# A nanobody meets an RWD domain-containing protein

Our target is an RWD domain-containing protein from Mesangiospermae.

Target sequence: MAEEEEIVGEVEALQAVYGDDCLLLQTYPPSFHLHIKPRTADDSSQQFVEAIIGIQAGSKYPDKPPAIRIVDSKGLDEQRQKQLISCISERASELSSCLMLVALCEEAVERLSSMNHPDGECPLCLYPLVAEDSGSSEPFMKLMSCFHCFHCECIIRWWNWLELLKESDAPTASGSASSSGSIRDQDGPLQ

Starting nanobody, numbered sequentially along the chain: EVQLVESGGGLVQPGGSLRLSCAASGFTFSIYTMGWFRQAPGQEREFVALIYRSGRVTDYSDSAKGRFTISRDNAKNTVYLQMNSLKPEDTGVYFCAAYIKRYDGGGGNEVPYWGQGTQVTVSS

In silico complex, binder last:
């Protein structure tokens, strides 16, 4: 049975390993946020996903595993978010009765790294970013504020459409067409 | 010198509301995560809420979720905690926290700096 002192020591080790990426909410029982980035990205241009994971242990830790949840994410669709949490939670169950927090953080980073790719579809046209047809490779780009990826041609067409609207003599009072689901280009997160 | 000064505590009846404020100085407020913690007599200090530097990402303890709202105004170097539907178990001293990067030989570690606290008493 792990003593409180051993668990506090685990938290200290966790902070030493993860530094700024670990934000401690409570030392005992341990509760913290972990900011994870893929290890497969050498720079920001190769990073398509990012997440903040919440890990909250109860008083019966490590006999009962901590609760795992997503606090925030960029570039992860709903399916990958669920998969990430499921994998970490499954690992936690396997490690029951052992001090596991560093192992869970490593699992989170490894799983996120294996998911480091854009979502499958362009948000503007809803077609796959990479066509399944042979020989075709449409370029795409990533918005750094949200990590959404778009076909370059789709962004260009949308931008040109906006320029045409500016060139029209339409009155300033004409309402903006905020159709549901038709525009996802924002400075901040879409959600 | 880092300074965190809480205000807005007081005595309130169950079901009532209070708004806590924390004025920060001595550091670049807008780039750091801020939080609220509380401590009841004879109890350890516990997490209540936190807010990341942009103001968009927040988190809450189970007891605060749905009743409390953390917000920040980076122009005023102030973080707020709106507390609604207060219960007697919310009674305690509420502390503002700043997660400021600590210099060391192994890289930066964010550790909380604490304010002096403001008393909140919910009594029927």
């Amino acid at each position: 049975m792990a003593e409180e002192e051993e668990i506090v020591g685990e938290v200290e080790a966790l902070q030493a390993v993860y530094g700024d990426d670990c934000l401690l909410l409570q030392t005992y029982p341990p509760s913290f946020h972990l900011h994870i980035k893929p290890r497969t990205a050498d720079d920001s241009s190769q990073q398509f996903v990012e997440a903040i994971i919440g890990i909250q242990a109860g008083s019966k830790y490590p006999d009962k595993p901590p609760a795992i949840r997503i606090v925030d994410s960029k570039g992860l669709d709903e399916q990958r978010q669920k998969q990430l949490i499921s994998c970490i939670s499954e690992r936690a169950s396997e490690l029951s009765s052992c001090l596991m927090l560093v192992a869970l953080c490593e699992e989170a980073v490894e799983r996120l790294s294996s998911m480091n790719h854009p979502d499958g579809e362009c948000p503007l046209c809803l077609y796959p970013l990479v066509a399944e047809d042979s020989g075709s490779s449409e370029p795409f780009m990533k918005l750094m504020s949200c990590f959404h990826c778009f076909h370059c041609e789709c962004i260009i067409r949308w931008w040109n459409w906006l320029e045409l609207l500016k060139e029209s003599d339409a009155p300033t009072a004409s309402g903006s067409a905020s159709s549901s689901g038709s525009i996802r280009d924002q400075d901040g997160p879409l959600q | 010198e880092v300074q965190l000064v809480e205000s807005g505590g007081g005595l309130v009846q169950p079901g009532g509301s209070l708004r806590l404020s924390c004025a920060a100085s001595g550091f670049t407020f807008s780039i750091y995560t801020m939080g609220w913690f509380r401590q009841a007599p004879g109890q350890e200090r516990e997490f209540v809420a936190l807010i990341y530097r942009s103001g968009r990402v927040t988190d809450y303890s189970d007891s605060a979720k749905g009743r409390f709202t953390i917000s920040r105004d980076n122009a005023k170097n102030t973080v707020y905690l709106q507390m609604n539907s207060l219960k007697p178990e919310d009674t305690g001293v509420y502390f503002c926290a700043a997660y400021i990067k600590r210099y060391d030989g192994g890289g930066g570690n964010e550790v909380p700096y604490w304010g002096q606290g403001t008393q909140v008493t919910v009594s029927s």

Every structure and outcome here comes from computation, and none from a measurement.

## CDR2 beside the target's Asp72

Let's begin with the binder's Val57 to Glu. If we make this mutation, binding is predicted to be far poorer. The valine, in CDR2, rests against the target's Asp72, whereas the glutamate mutant cannot be placed on the target with confidence. A reasonable inference is that we have brought two negative charges together, though the longer side chain may also fit badly. We keep the starting design.

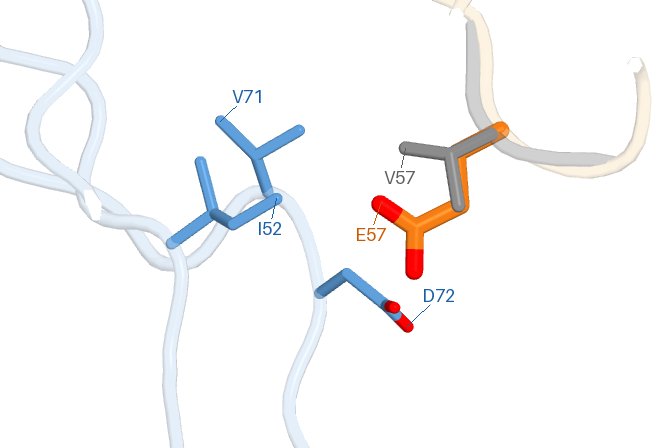
Val57 to Glu, laid onto the earlier pose, with the old side chain gray, the new one orange, and the target's Ile52, Val71 and Asp72 blue. Each close-up shows one of several predicted models, with close polar atoms joined by dashes; the text counts only contacts that most of the models share.

Next we pair Val57 to His with Lys101 to Tyr, in CDR3. Relative to the running best, this makes a much poorer predicted binder. Before, Val57 touches the target's Asp72 and Lys101 forms a salt bridge with its Asp20; afterwards, no reliable pose emerges. Tyrosine cannot supply the lysine's charge, and histidine may crowd the valine's place, but we cannot separate those effects.

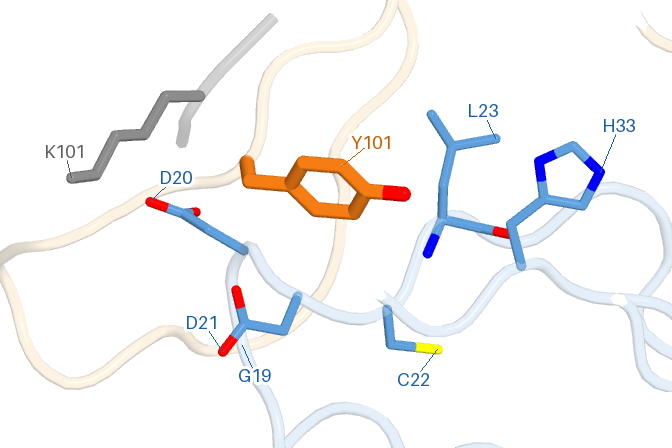
Lys101 to Tyr, laid onto the earlier pose, near the target's Asp20, Leu23 and His33.

Now consider Arg56 to Ile with Val57 to His: this mutant is expected to bind far more loosely than the running best. It gives up the arginine that pairs with the target's Asp72 and the valine that leans on it, and its placement becomes uncertain. His57 is common to both double mutants, which makes it a suspect, although neither isolates it. The starting design stays.

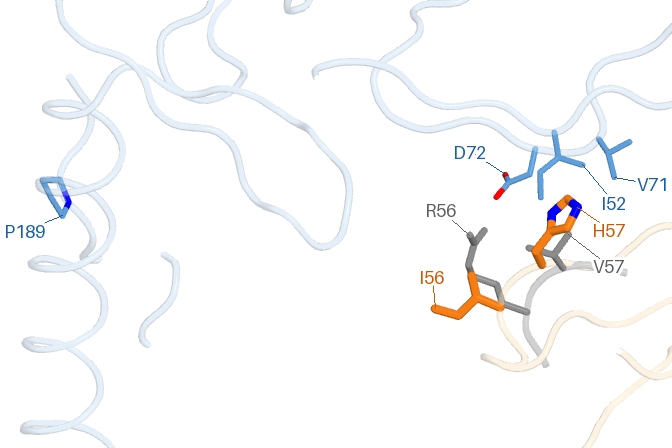
Arg56 to Ile and Val57 to His, with the target's Ile52, Val71, Asp72 and Pro189.

## CDR3 and the contacts around the target's His33

If we mutate the binder's Glu110 to Leu, predicted binding is better. The glutamate, in CDR3, only grazes the target's Gln15, while the leucine settles against Asp20 in a target loop. Why would leucine suit an acidic neighbour? Plausibly it removes a repelling charge and offers a surface for the aspartate to lie against. This mutant becomes the running best.

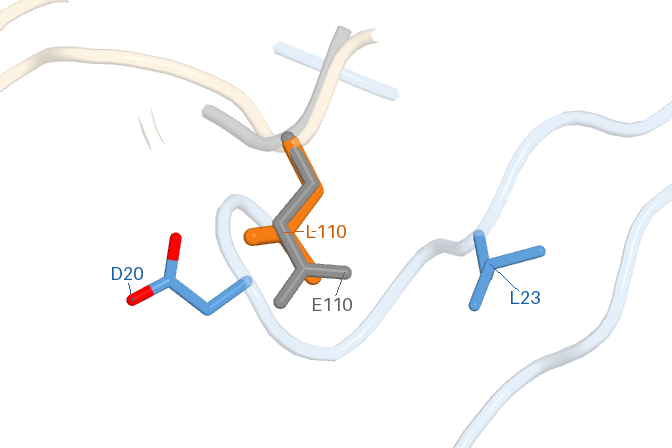
Glu110 to Leu, beside the target's Asp20 and Leu23.

Against that running best, Asp59 to Asn together with Tyr99 to Phe gives a far poorer predicted binder. Asp59, in CDR2, touches and hydrogen bonds to the target's His33 and forms a salt bridge with its Arg69. Tyr99, in CDR3, lies on the target's Leu23 and hydrogen bonds to the backbone of Leu24. The mutant, short of a charge and a hydroxyl, has no dependable pose. Either loss could be responsible, and we keep neither mutation.

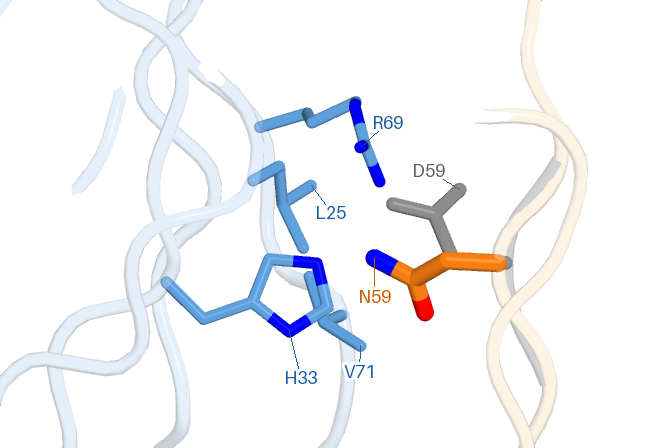
Asp59 to Asn, laid onto the earlier pose, among the target's Leu25, His33, Arg69 and Val71.

Take Ile31 to Asp with Asn109 to Arg: the prediction is tighter binding than the running best. Position 31, in CDR1, makes no lasting contact with the target in either form. In CDR3, Asn109 only brushes the target's Gln15 and Gly19, whereas the longer arginine lies against Gln15, on a helix, and hydrogen bonds to it. That is a tempting explanation, but the mutations arrive together, so the gain belongs to the pair. We carry both forward, alongside Leu110.

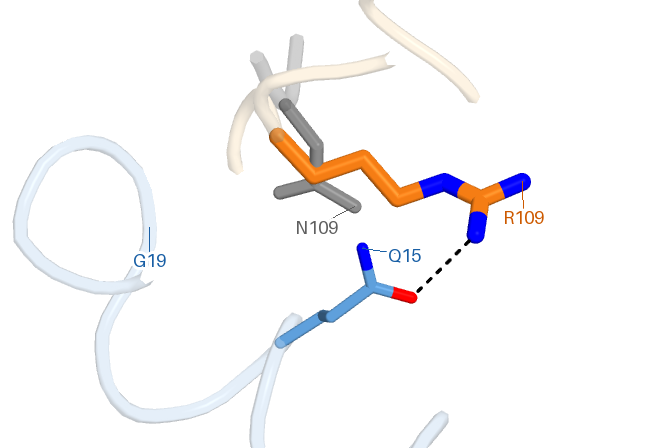
Asn109 to Arg, with the target's Gln15 and Gly19.

If we now change Leu110 to Thr, binding is expected to be poorer. The leucine's packing against the target's Asp20 gives way to a hydrogen bond with the same residue. You might count that a good trade, but polar groups must shed water to pair up, and threonine offers less surface. This suggests that leucine contributes more than just the absence of a negative charge, and we keep it.

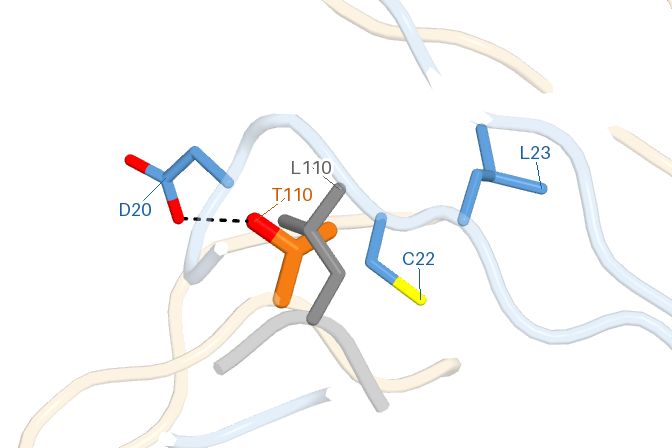
Leu110 to Thr, near the target's Asp20, Cys22 and Leu23.

Here is Asp59 to Asn on its own. Relative to the running best, it makes a much weaker predicted binder. In place of the aspartate's contacts with the target's His33 and Arg69, we get no trustworthy arrangement. Asparagine has nearly the same shape, so the missing charge is the likely cause, and Asp59 stays. This mutation could account for the earlier result with Tyr99 to Phe, leaving the value of that hydroxyl unknown.

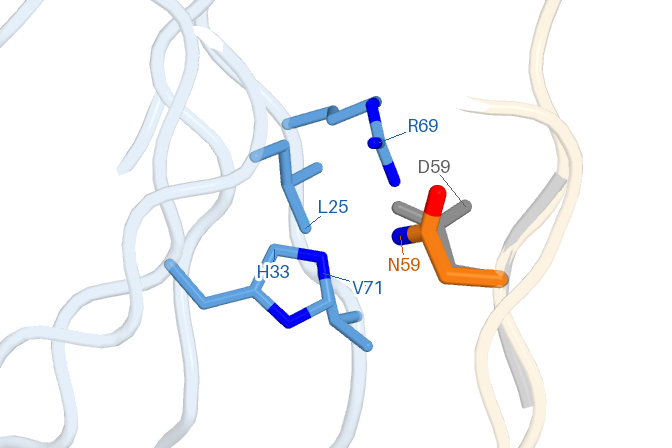
Asp59 to Asn, laid onto the earlier pose, with the target's Leu25, His33, Arg69 and Val71.

Turn to Arg109 to Thr, whose modelled binding is about the same as that of the running best. Threonine loses the hydrogen bond to the target's Gln15 but still rests against it. Elsewhere, the binder's Leu110 picks up the target's Leu23, and its framework Lys65 is no longer near the like charge of the target's Arg69. So the hydrogen bond seems either dispensable or offset by these shifts. With no clear gain, we retain Arg109.

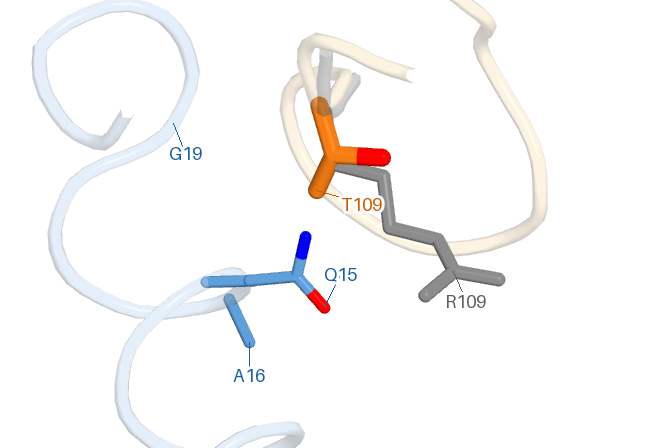
Arg109 to Thr, beside the target's Gln15, Ala16 and Gly19.

## CDR2 across the target's strands

If we mutate the binder's Val57 to Phe, binding is predicted to be much poorer. The ring still touches the target's Asp72, as valine does, but the neighbouring Arg56 loses its salt bridge to that residue. Perhaps the bulk disturbs how this part of CDR2 sits, a reading that also fits glutamate and histidine here. We stay with valine.

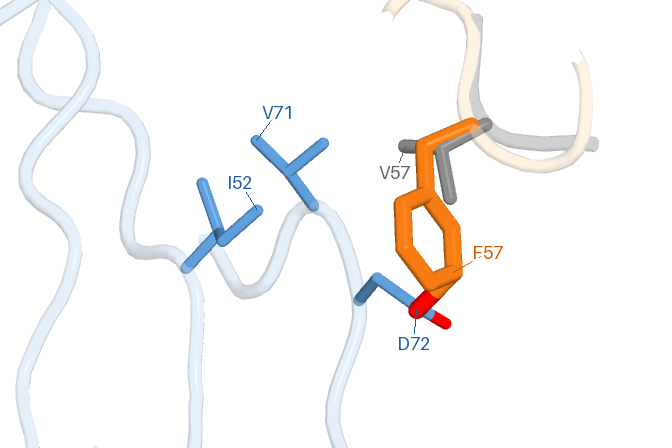
Val57 to Phe, with the target's Ile52, Val71 and Asp72.

Compared with the running best, the binder's Tyr52 to His makes for far weaker computed binding. The tyrosine spans the target's Leu23, His33 and Ile52, and hydrogen bonds to His33. Histidine keeps only the contact with Ile52. The effects spread, too: the binder's Leu50 shifts from the target's Leu23 to His33, and Arg109 loses its hydrogen bond to Gln15. The smaller ring apparently cannot cover this patch, so we set it aside.

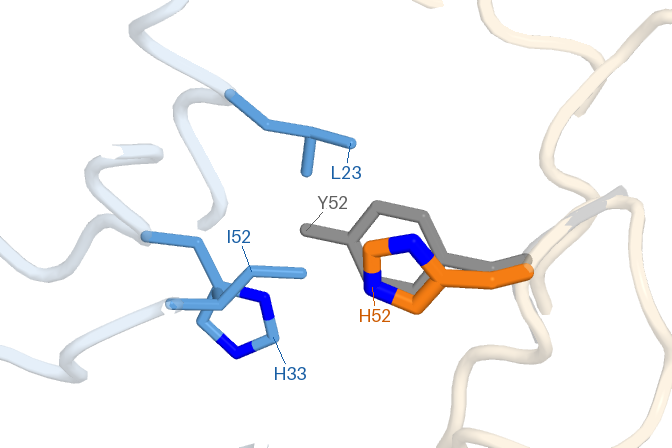
Tyr52 to His, facing the target's Leu23, His33 and Ile52.

At the same position, consider Tyr52 to Lys, expected to bind far more loosely than the running best. Where tyrosine provides broad packing and a hydrogen bond to the target's His33, lysine leaves us without a convincing pose. It has length, but it is flexible and charged and has no flat face. Taken with histidine, it suggests that this spot prefers a large aromatic ring, possibly with its hydroxyl. Tyr52 stays.

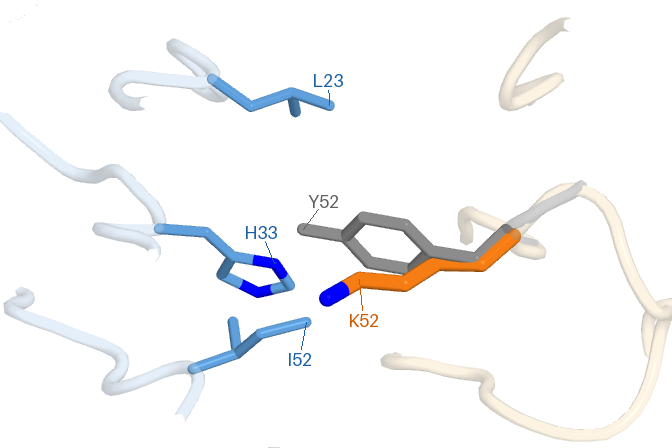
Tyr52 to Lys, laid onto the earlier pose, with the target's Leu23, His33 and Ile52.

If we change Arg56 to Lys, predicted binding is comparable. The salt bridge to the target's Asp72 disappears, and lysine finds no steady partner. The binder's Arg109 also loses its hydrogen bond to Gln15, while Lys65 is no longer close to the target's Arg69, which may compensate. Apparently this salt bridge is worth little overall, as often happens when water competes for the charges. The running best is unchanged.

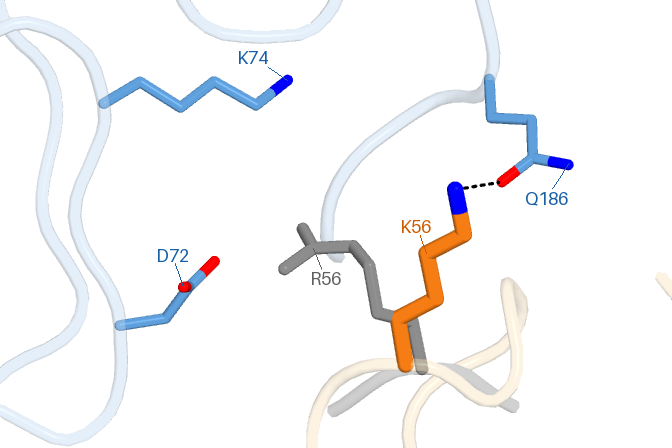
Arg56 to Lys, near the target's Asp72, Lys74 and Gln186.

Relative to the running best, Arg56 to Ser with Val57 to Ile gives a roughly equivalent predicted binder. Serine drops the bridge to the target's Asp72 and makes no stable contact, while isoleucine leans on Asp72 as valine does. The target's Leu23 gains a contact from the binder's Leu110 and loses one from Tyr52. Isoleucine is probably tolerated because it is nonpolar and branched like valine, and only slightly larger. We adopt neither mutation.

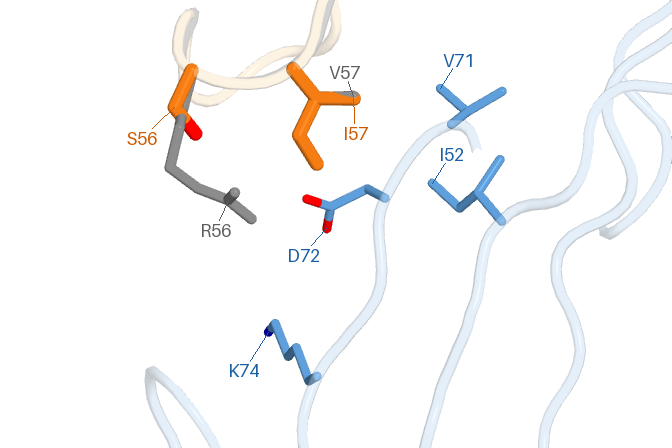
Arg56 to Ser and Val57 to Ile, with the target's Ile52, Val71, Asp72 and Lys74.

Now take Asp59 to Trp: the prediction is much looser binding than the running best. The binder adopts a different pose, and position 59 leaves the target's His33 and Arg69 to lie against its Glu10, Ala13, Leu99 and Val102. Presumably a bulky, uncharged ring cannot do the aspartate's job at the original site. New contacts need not mean a better interface, and we keep Asp59.

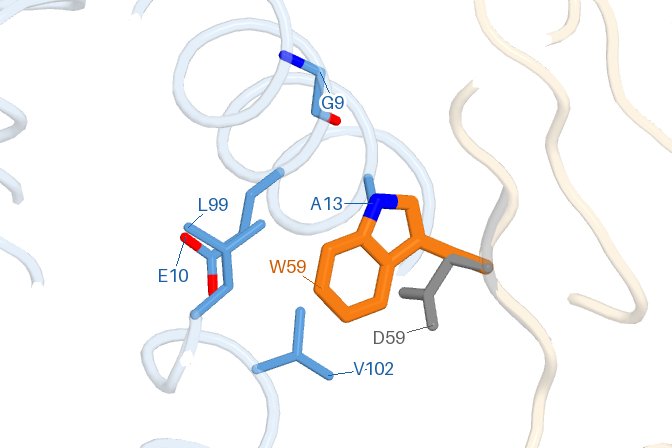
Asp59 to Trp, with the old binder laid onto the new pose, among the target's Glu10, Ala13, Leu99 and Val102.

If we make Arg56 to Ser alone, binding is expected to be comparable. Again the salt bridge to the target's Asp72 goes, serine holds no steady contact, and the binder's Leu110 reaches the target's Leu23. We leave Arg56 in place. Notice, though, what this implies about Val57 to Phe: losing that bridge is unlikely, by itself, to explain so large a drop.

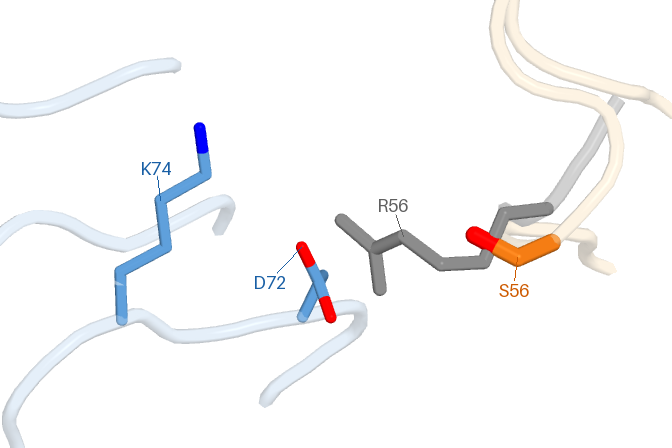
Arg56 to Ser, beside the target's Asp72 and Lys74.

## The interface as a whole

Our best design overall carries Ile31 to Asp, Asn109 to Arg and Glu110 to Leu. It is predicted to bind far better than the start, with a confidently modelled interface.

Final sequence: EVQLVESGGGLVQPGGSLRLSCAASGFTFSDYTMGWFRQAPGQEREFVALIYRSGRVTDYSDSAKGRFTISRDNAKNTVYLQMNSLKPEDTGVYFCAAYIKRYDGGGGRLVPYWGQGTQVTVSS

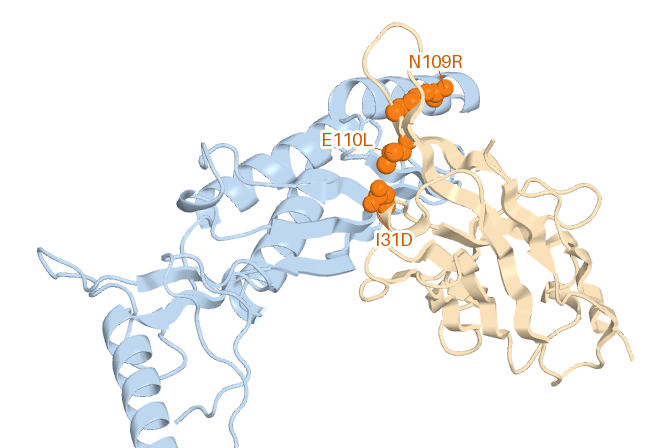
The whole final complex, with the target pale blue, the binder pale orange, and the side chains that differ from the start as orange spheres.

So what does this target want from a binder? Across its strands, the predictions favor three CDR2 residues: tyrosine at 52 to cover the target's Leu23, His33 and Ile52; negatively charged aspartate at 59 to engage its His33 and Arg69; and a compact, branched, nonpolar residue at 57 beside its Asp72. Position 56 is more forgiving, accepting arginine, lysine or serine.

In CDR3, they favor leucine at 110 against the target's Asp20. At 109, arginine and threonine both reach the target's Gln15 and fare alike, while the contribution of the binder's Asp31 remains unresolved. The binder's Thr33, Phe47, Leu50 and Tyr99 cover the target's Leu23 and Leu25, and Lys101 pairs with its Asp20, but none of these is tested alone.

As for what to avoid, the predictions argue against removing the charge at 59, replacing the tyrosine at 52 with histidine or lysine, putting an acid or a ring at 57, and trading the leucine at 110 for an acidic or small polar side chain.